Engineer: The target is thioredoxin from Methanosarcinaceae, and the binder is a nanobody.

Target sequence: MNEDDFNESDVIEATDENWEELIENQEKPMVVMFYLPTCAHCKDIEPYFRQYATEFRDSCTFIRMNGLLSARTARRYAVRATPTFKFFCRGKPIKEEVGMVYPSILRKSIEDLVRHGNECVLHTTPMPDEVSPYE

Starting binder: QWQLVESGGGLVQAGGSLRLSCTASGFTGIIYFMGWYRQTAGNEREWVALITRSGRTSYADSVKGRFTISRDNAKNTVYLQMNSLKPEDTAVYYCTAVEDIPSLGLFRFYWGQGTPVTVSS

Predicted structure:
């Protein structure tokens, strides 16, 4: 058995080919990390993302997507940088965090998403009241 | 203001060759990746070739052995030599660049406006 191919992670690898199935069948809030394998900033945060995926596996779905190879999905959600974290509730994106954030900030966003799952609201990031295609 | 300027597209007979180029300008950070994507009529955009600043290359299976990507770091220019062209290579070819912006802790993606390539049989 090849340990590099063994999938013990609670993080789902998504692509343009399987994204629609994942979002249409969403049963829990989702957080998606758009990444590149060679992005040092992504490498710095990924261990924490995987840790949170295990910690919150019963209440939130964790996904990562290659932001260049999955170009259709990246364009659909206006992802123009990595890392980008997109937070989904009921099939709709409700928050994003662009660039490297402190792990504690990422964790707080996940906690807020899980706490307010059915309401699809995050407390700590103001959303534009006048113009929002997602709210 | 950043720019990606593509050139070299056009009409060519099957079996022929074209060379695309793309020059990046107006970027304040270091361009880490440059490369090419293409979009055929009615199809999704697909990547074609990527090259890192250090010169490491990657190709889609459909173009391996026929296409060669290269770059001139001093000019922030990437080239795509397309040989043995087939009608299925007909697409709009988009230049892409990836900028490392350490102060923001991110890699940022950029796409050009595209250069059309038509391969007739």
């Amino acid at each position: 058995m090849n340990e590099d191919d063994f999938n013990e992670s609670d993080v789902i690898e998504a692509t343009d080919e399987n994204w629609e199935e994942l979002i249409e069948n969403q049963e829990k809030p989702m957080v998606v990390m758009f990444y590149l394998p060679t992005c040092a900033h992504c490498k710095d945060i990924e261990p924490y993302f995987r840790q949170y995926a295990t910690e919150f596996r019963d209440s939130c779905t964790f996904i990562r997507m290659n932001g260049l190879l999955s170009a259709r999905t990246a364009r659909r959600y206006a992802v123009r940088a990595t890392p980008t974290f997109k937070f989904f509730c009921r099939g709709k994106p409700i928050k994003e965090e662009v660039g490297m954030v402190y792990p504690s900030i990422l964790r707080k966003s996940i906690e807020d998403l899980v706490r307010h799952g059915n309401e699809c609201v995050l407390h700590t990031t103001p959303m534009p009241d006048e113009v929002s295609p997602y709210e | 203001q950043w720019q990606l300027v593509e050139s070299g597209g056009g009409l060519v007979q099957a079996g022929g060759s074209l060379r695309l180029s793309c020059t990046a300008s107006g970027f304040t950070g270091i361009i880490y990746f440059m490369g090419w994507y293409r979009q055929t009529a009615g199809n999704e955009r697909e990547w074609v070739a990527l090259i890192t600043r250090s010169g490491r290359t990657s190709y889609a299976d459909s173009v391996k052995g026929r296409f060669t990507i290269s770059r001139d770091n001093a000019k922030n220019t990437v080239y795509l030599q397309m040989n043995s062209l087939k009608p299925e290579d007909t697409a709009v070819y988009y230049c892409t660049a990836v900028e490392d912006i350490p102060s923001l802790g991110l890699f940022r993606f950029y796409w050009g406006q595209g250069t059309p390539v038509t391969v007739s049989s």

Where do they meet?

Analyst: Mostly on target loops, around Leu36 to Cys39, Gly67 to Leu69, Arg80 to Thr82, Gly99 and Met100, with helical residues such as His41 alongside. Numbering is sequential along each chain, not an antibody scheme. All structures and binding outcomes here are computed, so experiments might disagree.

Engineer: Does changing binder serine 58 to lysine make it stick better?

Analyst: Ser58, in CDR2, has no lasting target contact. Yes, the edit improves predicted binding. Lys58 rests against target Leu69, probably thanks to its longer reach. This design becomes the reference, the best so far, on which edits are made.

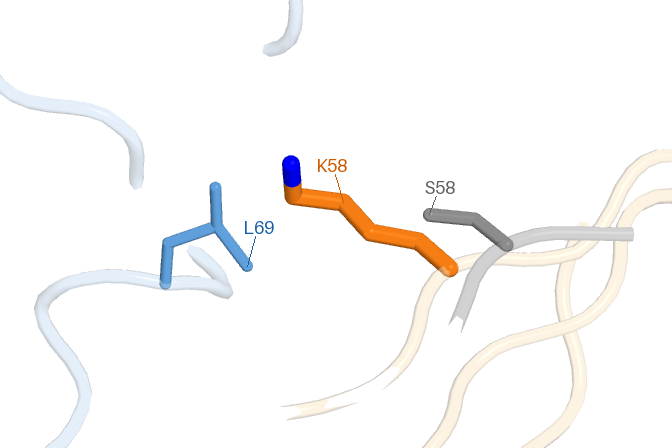
Serine 58 to lysine near target Leu69, with the old side chain gray, the new one orange and target residues blue. These views use one predicted model apiece and draw its polar contacts as dashes; the text counts only contacts that most of the models share.

Engineer: Evaluate leucine 50 to isoleucine against the reference.

Analyst: Leu50, in CDR2, touches target Leu68. The design probably matches the reference, which stays. Ile50, similarly greasy, keeps that contact. Binder Trp47 gains a hydrogen bond to target Leu69's backbone, while binder Glu44 leaves target Arg72.

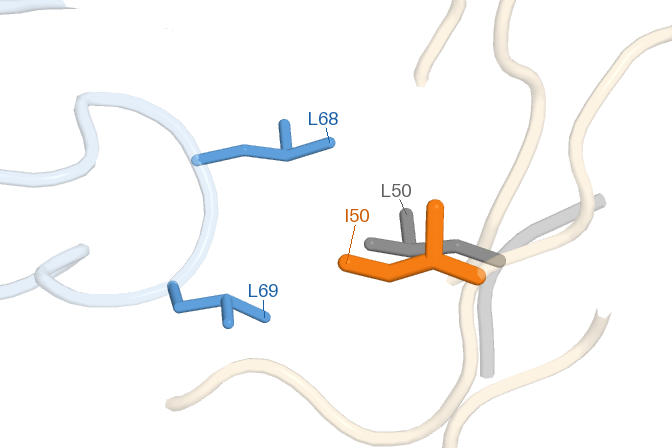
Leucine 50 to isoleucine, with target Leu68 and Leu69.

Engineer: How does phenylalanine 109 to isoleucine compare in affinity?

Analyst: Phe109, in CDR3, nestles among target Leu36, Gly67, Leu68, Arg80 and Thr82, with a backbone hydrogen bond to Arg80. Predicted affinity falls far short of the reference. No reliable bound structure emerges, though the ring's packing may matter in this particular design.

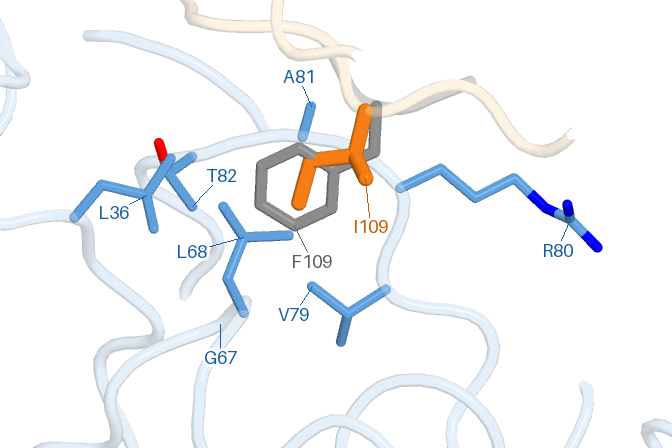
Phenylalanine 109 to isoleucine, with target Leu36, Leu68 and Arg80.

Engineer: Does aspartate 100 to leucine strengthen the binder's hold?

Analyst: Asp100, in CDR3, hydrogen-bonds to target His41. No, modelled binding gets much weaker. The binder cannot be placed with confidence, perhaps because leucine's side chain offers the histidine no polar partner.

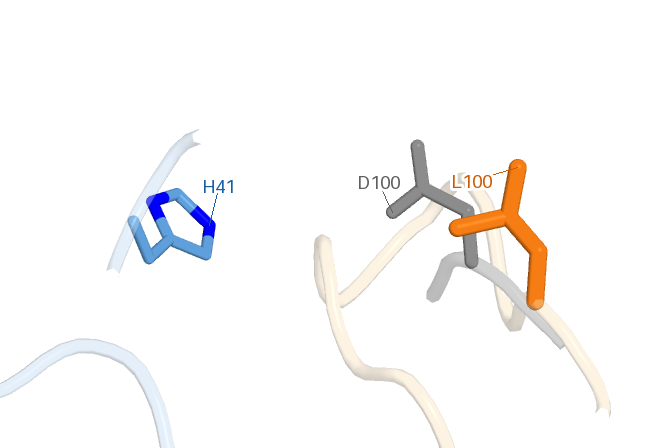
Aspartate 100 to leucine, with target His41.

Engineer: True or false: tyrosine 32 to glutamate costs some binding.

Analyst: Tyr32, in CDR1, only grazes target Thr38. False; predicted binding rises greatly, and this becomes the reference. Glu32 has no steady partner on the target, so contacts don't explain the gain.

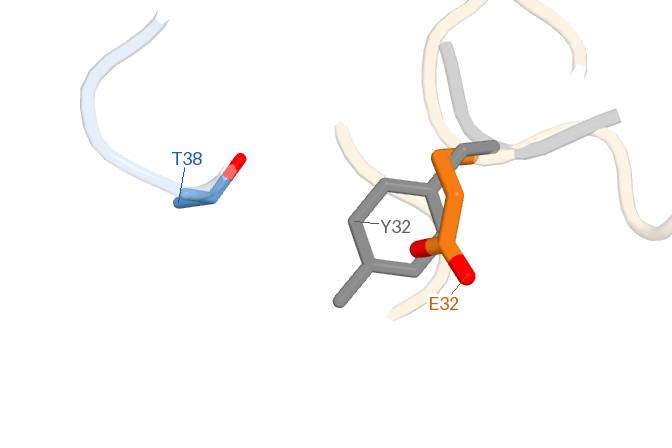
Tyrosine 32 to glutamate, with target Thr38.

Engineer: What's the verdict on phenylalanine 107 to valine?

Analyst: Phe107, in CDR3, lies against target Cys39 and His41, and its backbone hydrogen-bonds to that of target Thr82. Unfavorable: weaker predicted binding. Val107 keeps Cys39 and the bond but seems too short to reach His41. Binder Phe109 picks up target Ala81, apparently without compensating.

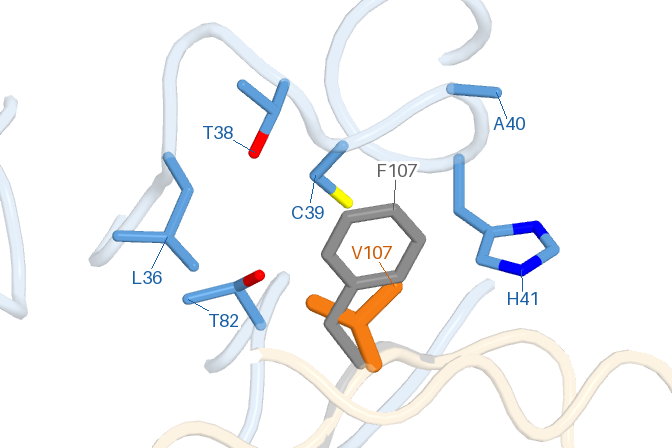
Phenylalanine 107 to valine, with target Cys39, His41 and Thr82.

Engineer: Does arginine 108 to tryptophan make the binder stick better?

Analyst: Arg108, in CDR3, just brushes target Arg80 and Ala81. No, computed binding is far worse. Trp108 presses against both, and binder Leu50 gains target Leu69. The added contacts don't account for the loss.

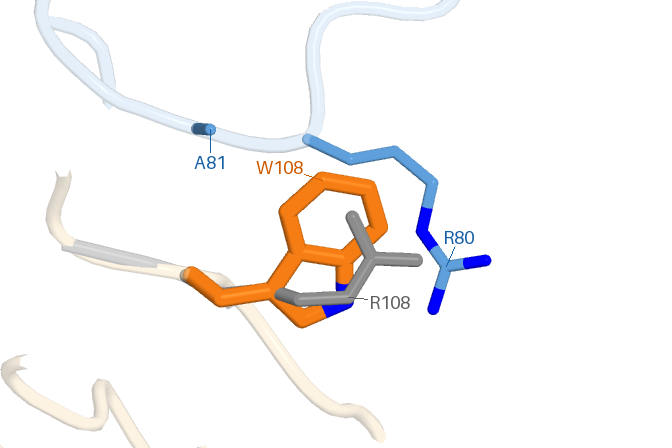
Arginine 108 to tryptophan, with target Arg80 and Ala81.

Engineer: Evaluate leucine 106 to phenylalanine.

Analyst: Leu106, in CDR3, sits on target Ala81 and Gly99. The design is predicted to underperform the reference by a wide margin. It has no dependable bound arrangement; the ring may be too bulky so near the target's backbone.

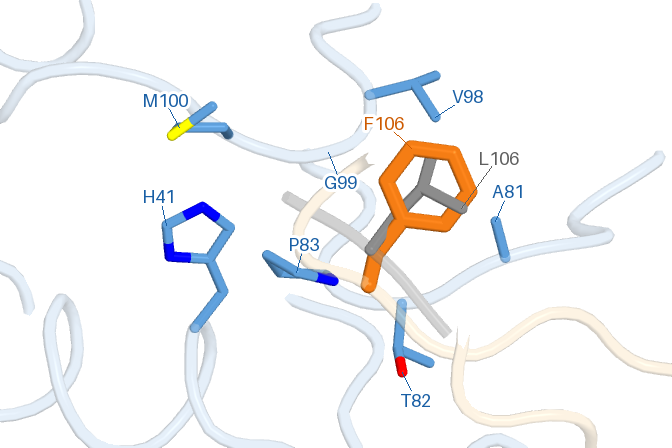
Leucine 106 to phenylalanine, with target Ala81 and Gly99.

Engineer: How does arginine 108 to tyrosine compare with the reference?

Analyst: Binder Arg108 skims target Arg80 and Ala81. The design falls short in predicted affinity. Tyr108 contacts both and hydrogen-bonds to Arg80. Since both aromatics add contact yet fare worse, arginine may contribute something else, such as support for the loop's shape.

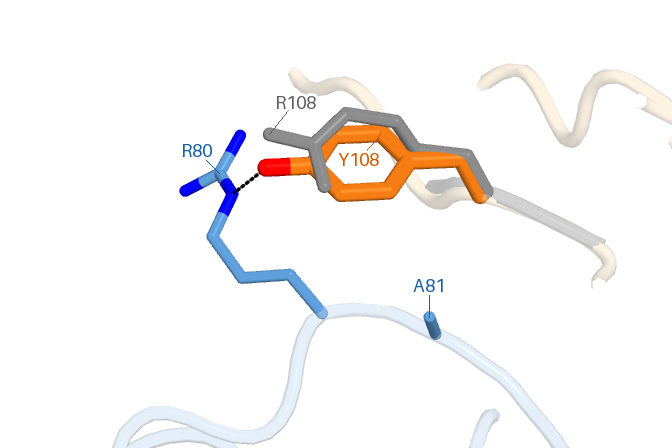
Arginine 108 to tyrosine, with target Arg80 and Ala81.

Engineer: Does phenylalanine 33 to isoleucine strengthen the hold?

Analyst: Phe33, in CDR1, meets target Leu36, Thr38 and Leu68. Yes, modelled binding strengthens, making this the reference. Ile33 keeps only Leu68, while binder Phe107 now reaches target Thr38. The smaller side chain may give CDR3 room to settle.

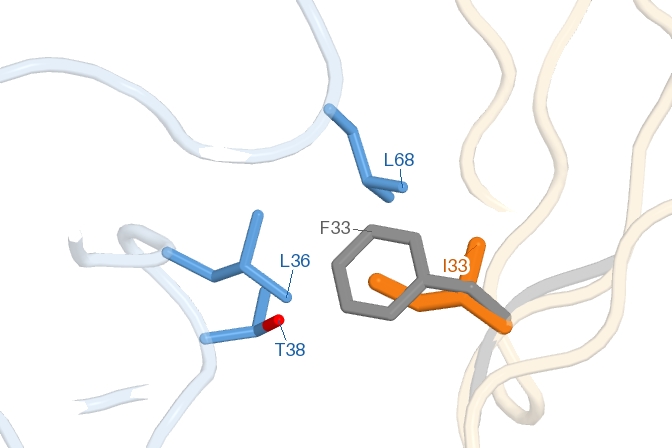
Phenylalanine 33 to isoleucine, with target Leu36, Thr38 and Leu68.

Engineer: True or false: phenylalanine 107 to valine costs this reference some binding.

Analyst: Binder Phe107 now covers target Thr38, Cys39 and His41, alongside its backbone bond to Thr82. True, predicted binding drops. Val107 retains only Cys39 and that bond, and binder Asp100 loses its hydrogen bond to target His41. The ring probably helps secure the interface around that histidine.

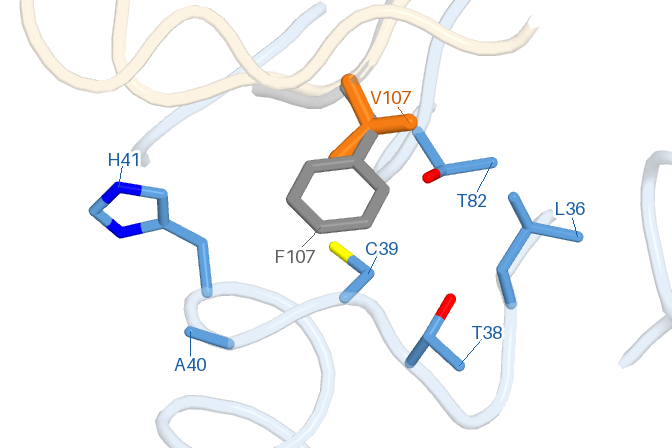
Phenylalanine 107 to valine, with target Thr38, Cys39 and His41.

Engineer: What's the verdict on phenylalanine 109 to glutamate?

Analyst: Binder Phe109 still occupies the patch between target Leu36, Leu68 and Arg80. Unfavorable: much weaker predicted binding. No trustworthy complex results. Burying a charge beside leucines is probably costly, even with an arginine nearby.

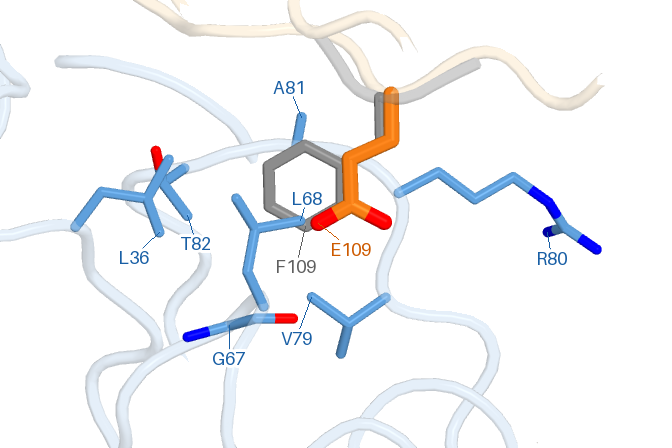
Phenylalanine 109 to glutamate, overlaid on the earlier design's pose, with target Leu36, Leu68 and Arg80.

Engineer: Does leucine 106 to phenylalanine make the current reference stick better?

Analyst: Binder Leu106 still rests on target Ala81 and Gly99. No, expected binding is again far worse. This time Phe106 can be placed, touching both plus target Val98. Fitting the ring in may strain the loop, though the contacts don't show it.

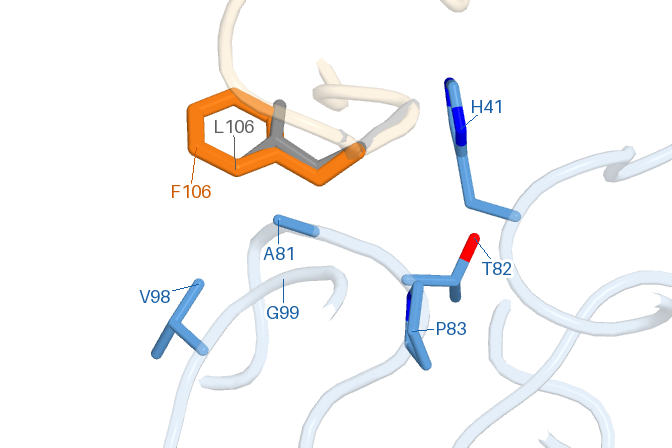
Leucine 106 to phenylalanine, with target Ala81, Val98 and Gly99.

Engineer: Evaluate leucine 106 to valine.

Analyst: Starting from the same contacts with target Ala81 and Gly99, this design probably matches the reference, so leucine stays. Val106 keeps Ala81 and trades Gly99 for target Val98, while binder Phe107 gains target Leu36. A compact aliphatic side chain appears sufficient.

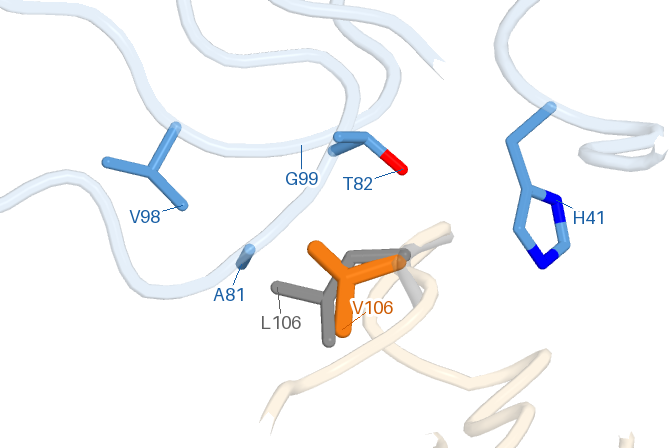
Leucine 106 to valine, with target Ala81, Val98 and Gly99.

Engineer: How does phenylalanine 109 to isoleucine compare on the current reference?

Analyst: Binder Phe109 touches target Leu36, Gly67, Leu68, Arg80 and Thr82. Predicted affinity closely matches the reference, which is retained. Ile109 keeps Leu68 and Arg80, including the backbone bond. This edit fares far worse in the design lacking binder Glu32 and Ile33, so either or both may make the ring less necessary.

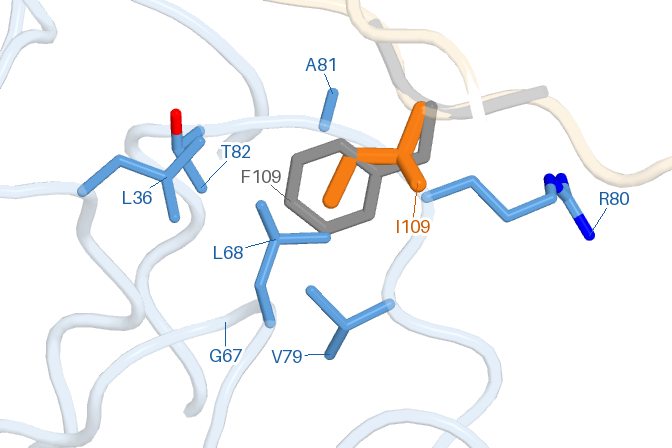
Phenylalanine 109 to isoleucine, with target Leu68, Arg80 and Thr82.

Engineer: Does changing binder valine 98 to phenylalanine strengthen the hold?

Analyst: Binder Val98, in CDR3, leans on target Leu68. No, computed binding gets much weaker. No convincing placement emerges; a ring may crowd the other binder residues around that leucine.

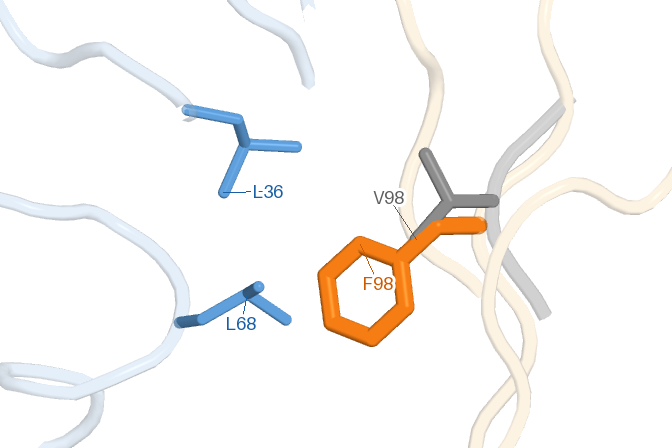
Binder valine 98 to phenylalanine, with target Leu36 and Leu68.

Engineer: Which design ranks best overall?

Analyst: The one combining serine 58 to lysine, tyrosine 32 to glutamate and phenylalanine 33 to isoleucine. Its predicted binding is far better than the start's, and its interface is modelled with confidence.

Final binder: QWQLVESGGGLVQAGGSLRLSCTASGFTGIIEIMGWYRQTAGNEREWVALITRSGRTKYADSVKGRFTISRDNAKNTVYLQMNSLKPEDTAVYYCTAVEDIPSLGLFRFYWGQGTPVTVSS

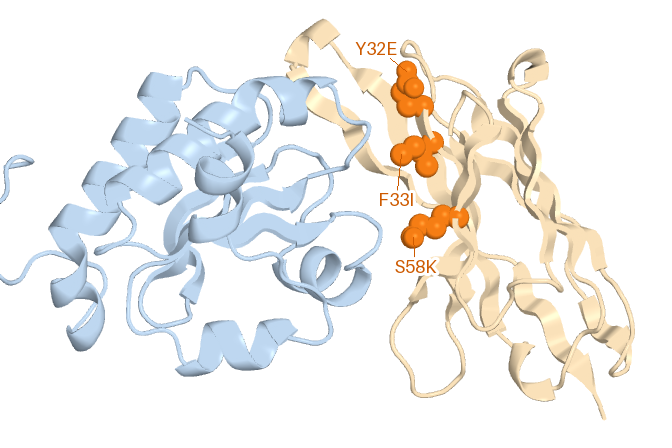
The whole final complex, with the target pale blue, the binder pale orange and side chains that differ from the start as orange spheres.

Engineer: What does this target want from a binder?

Analyst: The predictions favor nonpolar cover for target Leu68, here from binder Ile33, Tyr37, Leu50 and Val98, and for target Leu69, from binder Trp47 and the long Lys58. Binder Gly105, Phe107 and Phe109 anchor CDR3 through backbone hydrogen bonds to target Met100, Thr82 and Arg80, respectively.

On the binder, they favor a hydrogen-bonding aspartate at 100 and a ring at 107, both facing target His41, with leucine or valine at 106. Position 109 prefers a hydrophobic side chain, phenylalanine more consistently than isoleucine. Glu32 and Arg108 are favored for reasons the contacts leave open. The predictions argue against aromatic bulk at 33, 98, 106 and 108, leucine at 100, valine at 107 and glutamate at 109.